# Redesigning a minibinder for bacterial L-fucose mutarotase

Target, L-fucose mutarotase: MLTTPITHPELLAALARCGHGTTILLADGNYPHLTGSAEGATRIALNVAPGLLTVDQILAPLAQTIPIEACAFMLTAEAGTAPAVVGYTEILPDVPFTGHERFAFYDLARSRDLGLVIATGDQRQYANLLLTVGVVVP

Starting binder: QLTPAERAVLDELNRLERELEGRGERGKIASHIRIYRDALMDPNVPPADRAAAYERAQALLAQ

Predicted complex (target, then binder):
Amino acid sequence: MLTTPITHPELLAALARCGHGTTILLADGNYPHLTGSAEGATRIALNVAPGLLTVDQILAPLAQTIPIEACAFMLTAEAGTAPAVVGYTEILPDVPFTGHERFAFYDLARSRDLGLVIATGDQRQYANLLLTVGVVVP
Amino acid sequence: QLTPAERAVLDELNRLERELEGRGERGKIASHIRIYRDALMDPNVPPADRAAAYERAQALLAQ
């Protein structure tokens, strides 16, 4: 067994193809990731069961594996911040977060910059997160 | 219902946000202020998430 933060073989391969500016969608259980994201993105299903895996559970080892320079999150119908997002700022305390209305978030996820979609079993509403891959500086 | 400590943190977040806007700054700090303020002000936020927002807001203000 690998001892790295991520051991999933398809996820490792997909991350190895990501470069500066590639985006990665962590989709909650309600997100229409087939129609609400770019067709050409690699798709990995980690929605094992209700509540497994959560976005946090995937984000934590991702943050140890790739540079993340910015995050976009989905605003609630009331244009507020869903409580899940607070937890993401704890994992990424040095990264700016920008909220987007639901349909604007779909447009971001449909960009040709989208390299990877991870479907999660996160049951929380508005828990979706779009990551932008940053730069590794030697 | 906001506690006196939570109200004080919220007042300081609002003051810092206004200061940053006056400078034209739209970076990481401003984005996190909004997130923590929304969590503190929303009565429907679970207690654990509110507590985390409070702790994160205090850490932000201590910088």

All structures and binding outcomes here are computational predictions, not experimental measurements.

## Step 1: Lysine 28 to arginine, histidine 32 to methionine, isoleucine 35 to threonine, alanine 52 to proline

If these binder swaps are tested together, they should come out far behind the starting design. The variant cannot be placed reliably on the target. Originally, binder Ile35 sits against the target's Phe73, Thr81, Val85, Val86, Thr89 and Phe97. Threonine may be too small and polar for that greasy patch, and proline may disrupt the binder's third helix. The starting design remains the template, the best design so far.

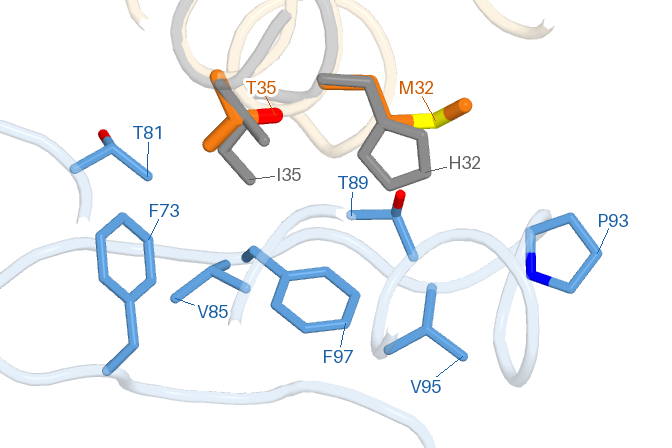
Isoleucine 35 to threonine and histidine 32 to methionine, overlaid on the template pose, with old side chains gray, new ones orange and target residues including Phe73 and Val95 blue. The close-ups each come from a single predicted structure, whose polar contacts are dashed; only those that persist from model to model count as bonds in the text.

## Step 2: Alanine 39 to valine

Against the target, the valine variant is predicted to perform far better than the template. Alanine only grazes target Val86, whereas valine rests against Thr81, Pro83 and Val86. Its extra methyl groups probably fill space at the interface. Binder Arg56 also gains contact with target Val86. This becomes the template.

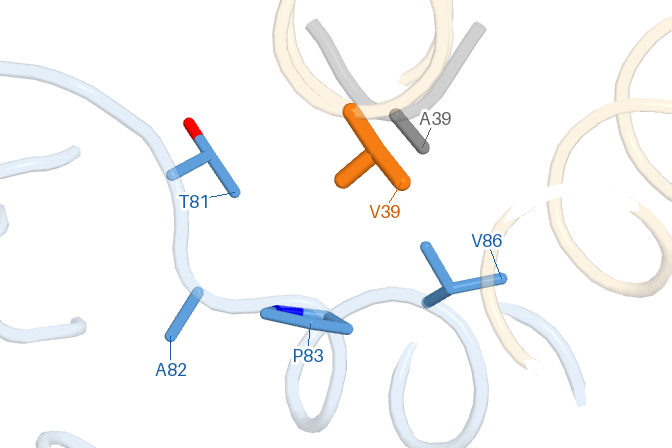
Alanine 39 to valine, beside target Thr81, Pro83 and Val86.

## Step 3: Lysine 28 to proline

Next to the template, the proline variant is expected to bind far better. Both residues lie against the target loop at Asp94, Val95 and Pro96, and the swap gives up a salt bridge to Asp94. Contacts alone don't explain the gain, but proline may stiffen the start of the binder's second helix. The swap carries forward.

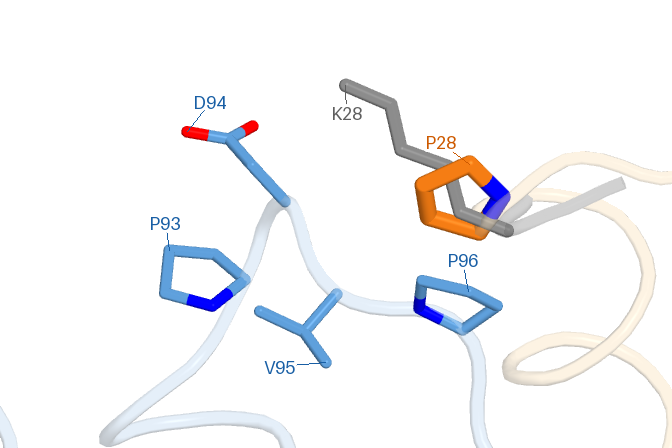
Lysine 28 to proline, beside target Asp94, Val95 and Pro96.

## Step 4: Glycine 27 to methionine, isoleucine 35 to asparagine, tyrosine 36 to leucine, arginine 56 to histidine

Computed affinity falls far below the template's, and the swaps are dropped. No dependable pose emerges. Asparagine puts a polar group where isoleucine meets the target's phenylalanines, and leucine cannot make tyrosine's hydrogen bond to target Thr89. Either could contribute.

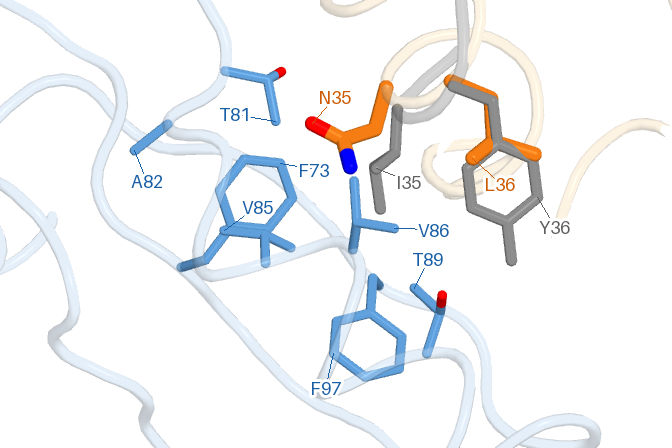
Isoleucine 35 to asparagine and tyrosine 36 to leucine, overlaid on the template pose near target Phe73, Thr89 and Phe97.

## Step 5: Arginine 56 to methionine

If tested, this swap should come out about level with the template, which stays. Methionine touches target Val86 and Glu90 just as arginine does, suggesting that the long side chain matters more here than its positive charge.

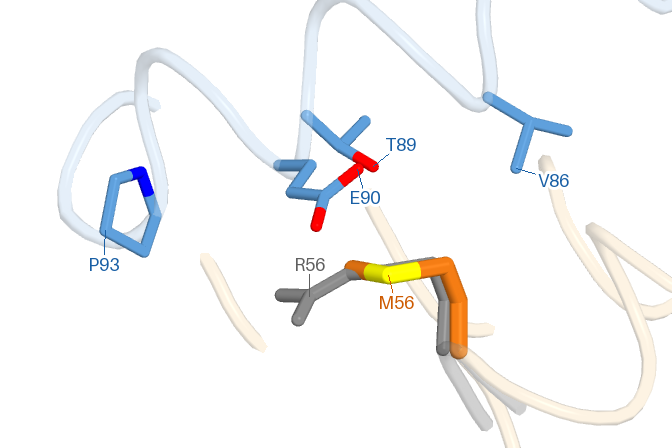
Arginine 56 to methionine, beside target Val86 and Glu90.

## Step 6: Glycine 27 to arginine, proline 28 to asparagine, histidine 32 to tyrosine, arginine 56 to glutamate

This variant is predicted to perform far worse than the template and is set aside. Its placement is uncertain. It loses the helpful proline along with binder His32, which hydrogen-bonds to the backbone of target Val95. The new glutamate may also repel target Glu90.

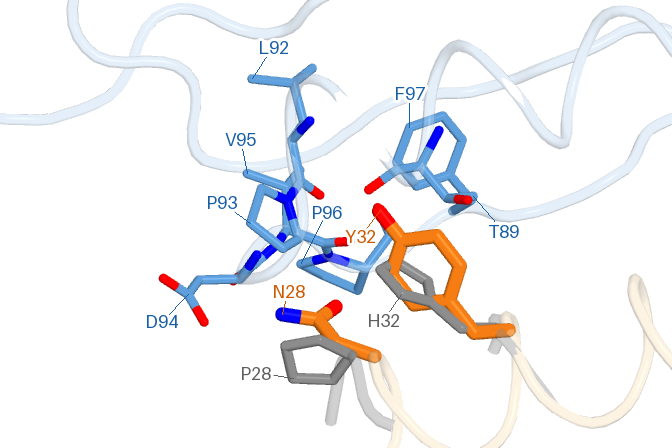
Histidine 32 to tyrosine and proline 28 to asparagine, overlaid on the template pose near target Pro93, Val95 and Pro96.

## Step 7: Glutamate 25 to aspartate, tyrosine 36 to phenylalanine, proline 47 to alanine, arginine 56 to methionine

Next to the template, this variant is expected to bind about equally well, so nothing carries forward. Binder positions 25 and 47 make no lasting target contact, and methionine keeps arginine's contacts. Phenylalanine still leans on target Val86 and Thr89 but loses the hydrogen bond, so tyrosine's hydroxyl looks dispensable.

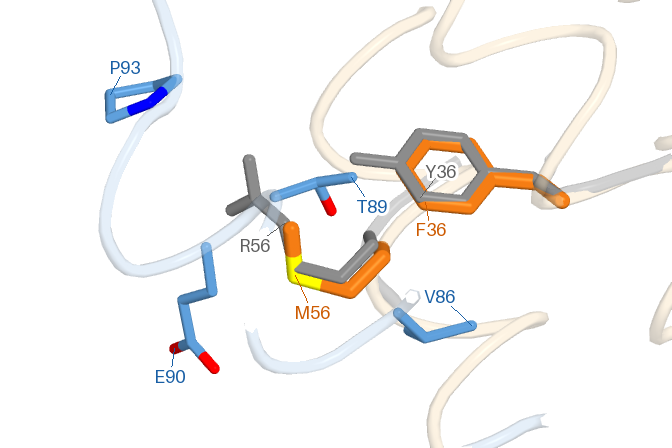
Arginine 56 to methionine and tyrosine 36 to phenylalanine, beside target Val86, Thr89 and Glu90.

## Step 8: Alanine 53 to aspartate

Modeled affinity declines relative to the template, so alanine stays. Aspartate presses against target Val86, which alanine only brushes, while binder Ile35 loses contact with target Thr89. Holding a charge against a hydrophobic side chain probably costs more than the closer fit returns.

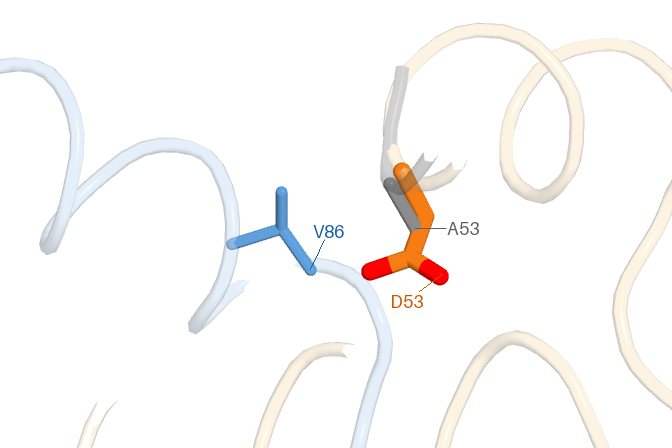
Alanine 53 to aspartate, beside target Val86.

## Step 9: Histidine 32 to phenylalanine, tyrosine 36 to glutamine, aspartate 38 to leucine, alanine 53 to valine

If tested, this combination should come out far behind the template, which is retained. Without a trustworthy pose, the cause stays open. The swaps remove the binder's ring at 36 and the side chains at 32 and 38, positions that hydrogen-bond to target Val95 and Thr81, respectively.

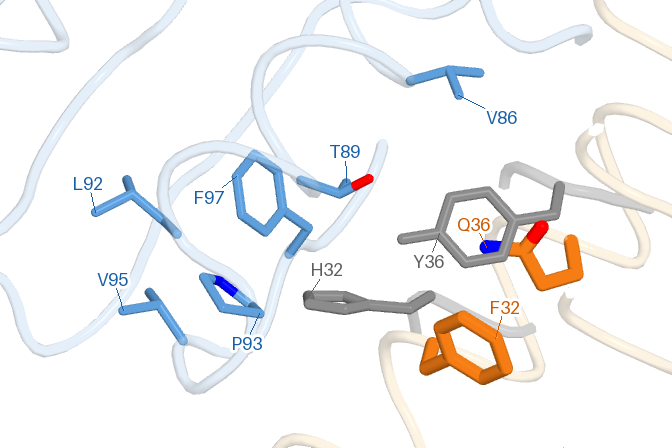
Histidine 32 to phenylalanine and tyrosine 36 to glutamine, with target Val86, Thr89 and Val95.

## Step 10: Isoleucine 33 to valine, arginine 37 to lysine, alanine 52 to histidine, arginine 56 to methionine

Against the target, this variant is predicted to perform better than the template. Where alanine hardly reaches target Val86, binder His52 settles against it and hydrogen-bonds to target Glu90. Binder positions 33 and 37 have no stable target contact, and Met56 keeps arginine's partners. Histidine is therefore the likeliest contributor, though it is never tried alone. All four swaps enter the template.

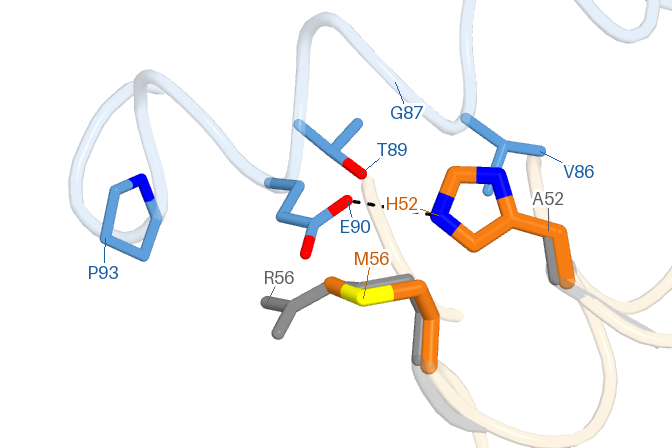
Arginine 56 to methionine and alanine 52 to histidine, beside target Val86 and Glu90.

## Step 11: Valine 39 to isoleucine

Next to the template, the isoleucine variant is expected to bind about equally well. It meets the same target residues, Thr81, Pro83 and Val86, and binder Val45 gains contact with target Pro83. Valine apparently fills the space well enough, and it stays.

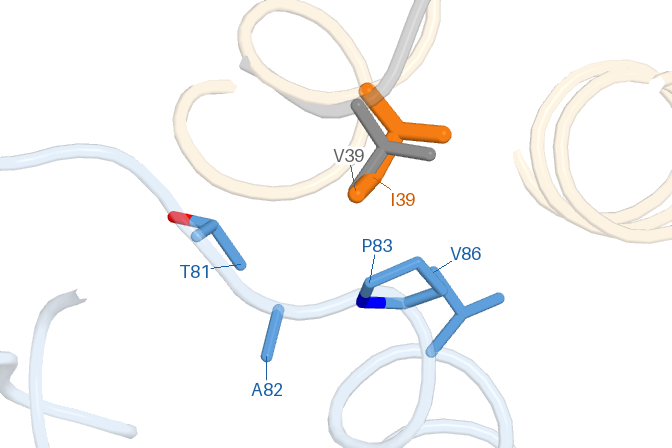
Valine 39 to isoleucine, beside target Thr81, Pro83 and Val86.

## Step 12: Isoleucine 35 to alanine, aspartate 38 to lysine, histidine 52 to isoleucine, methionine 56 to valine

Computed affinity drops steeply relative to the template, which stands. No convincing complex emerges. Alanine is probably too short to cover target Phe73, Val85 and Phe97, and the swaps also replace the hydrogen-bond partners of target Thr81 and Glu90.

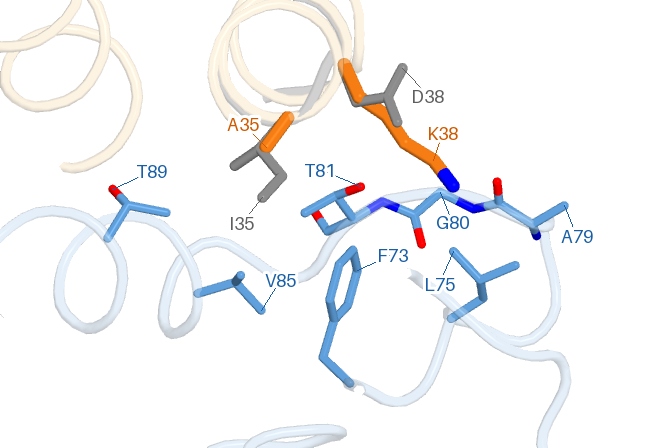
Isoleucine 35 to alanine and aspartate 38 to lysine, overlaid on the template pose near target Phe73, Thr81 and Val85.

## Step 13: Tyrosine 36 to glutamine

If tested, this swap should finish far behind the template. Glutamine keeps the hydrogen bond to target Thr89 but loses the ring's packing against Val86 and Thr89. Phenylalanine makes the opposite trade in step 7 with little apparent cost, so the ring seems to be what counts. Tyrosine stays.

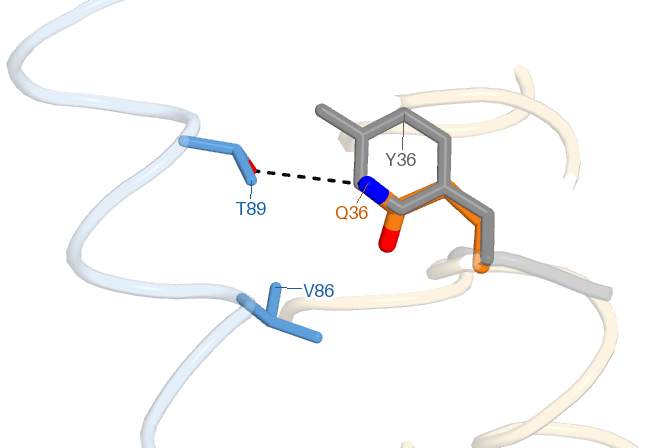
Tyrosine 36 to glutamine, beside target Val86 and Thr89.

## Step 14: Isoleucine 35 to lysine, aspartate 38 to glutamate, valine 45 to alanine, methionine 56 to phenylalanine

This variant is predicted to perform far worse than the template and is discarded. Its binding geometry is unresolved. Lysine would bring a charge to the target's hydrophobic patch around Phe73, a plausible penalty that cannot be separated from the other swaps.

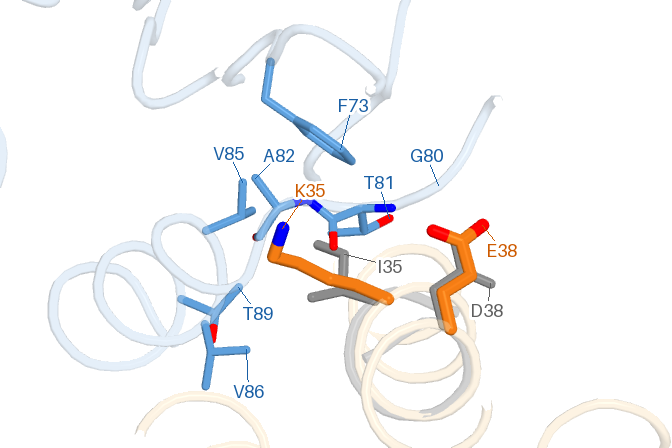
Isoleucine 35 to lysine and aspartate 38 to glutamate, overlaid on the template pose near target Phe73, Thr81 and Val85.

## Step 15: Glycine 27 to isoleucine, serine 31 to threonine, aspartate 49 to asparagine, histidine 52 to tyrosine

Next to the template, this variant is expected to bind far worse, and it is not kept. There is no reliable pose to inspect. Threonine could crowd the spot where serine hydrogen-bonds to the backbone of target Phe97, tyrosine could miss histidine's bond to target Glu90, or losing glycine could strain the binder's loop.

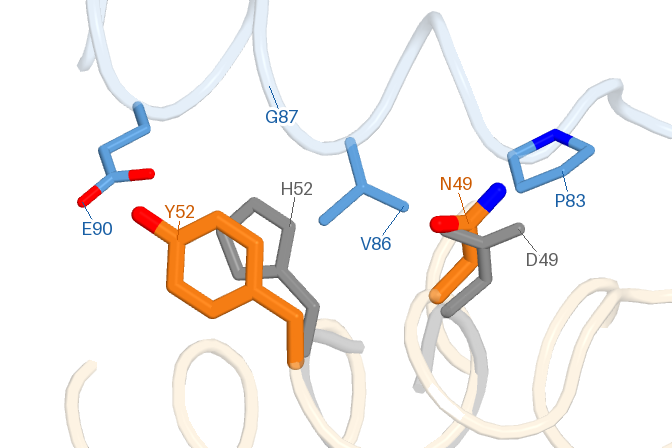
Histidine 52 to tyrosine and aspartate 49 to asparagine, overlaid on the template pose near target Pro83, Val86 and Glu90.

## Step 16: Proline 28 to isoleucine, aspartate 38 to methionine, valine 39 to serine, alanine 53 to tyrosine

Modeled affinity declines sharply relative to the template, which is unchanged. The variant finds no clear position on the target. It removes binder Pro28 and Val39, each a large predicted gain alone, and tyrosine may be too bulky beside target Val86.

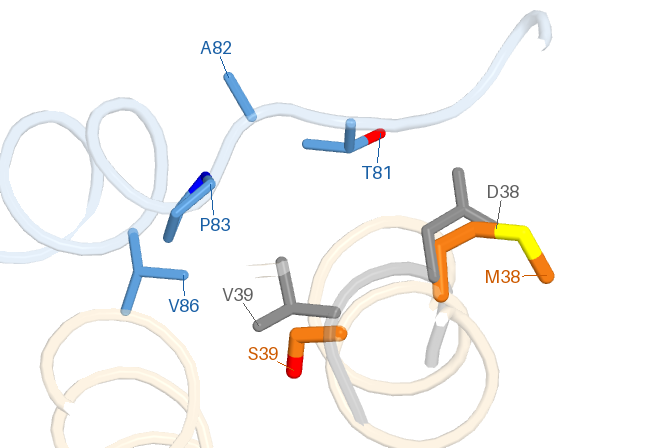
Valine 39 to serine and aspartate 38 to methionine, overlaid on the template pose near target Thr81, Pro83 and Val86.

## What this target wants from a binder

The best design is the template from step 10, predicted to bind far better than the start, with a confidently modeled interface. Its new residues are Pro28, Val33, Lys37, Val39, His52 and Met56.

Final binder: QLTPAERAVLDELNRLERELEGRGERGPIASHVRIYKDVLMDPNVPPADRAHAYEMAQALLAQ

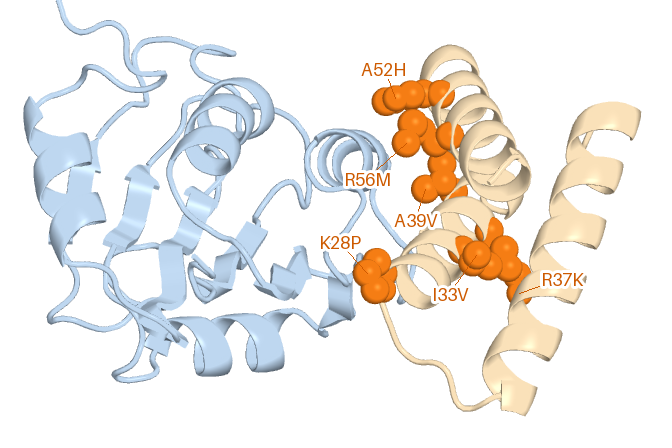
The final complex, with the target pale blue, the binder pale orange and side chains that differ from the start as orange spheres.

The predictions favor a hydrophobic face on the binder's second helix: isoleucine at 35 against target Phe73, Val85 and Phe97, an aromatic ring at 36 against target Val86 and Thr89, and valine or isoleucine at 39 beside target Pro83. Proline is favored at 28, where that helix begins. Binder Ser31 and His32 hydrogen-bond to the target backbone, and Asp38 to target Thr81, though none of them is changed alone.

On the binder's third helix, Asp49 rests on target Pro83. The models appear to favor histidine at 52, reaching target Glu90, and accept arginine or methionine at 56.

The predictions argue against trading the ring at 36 for glutamine or placing aspartate at 53. Small, polar or charged residues at 35 also look risky, although each comes with other swaps. Overall, the models favor covering this target's hydrophobic surface, even at the price of an individual hydrogen bond.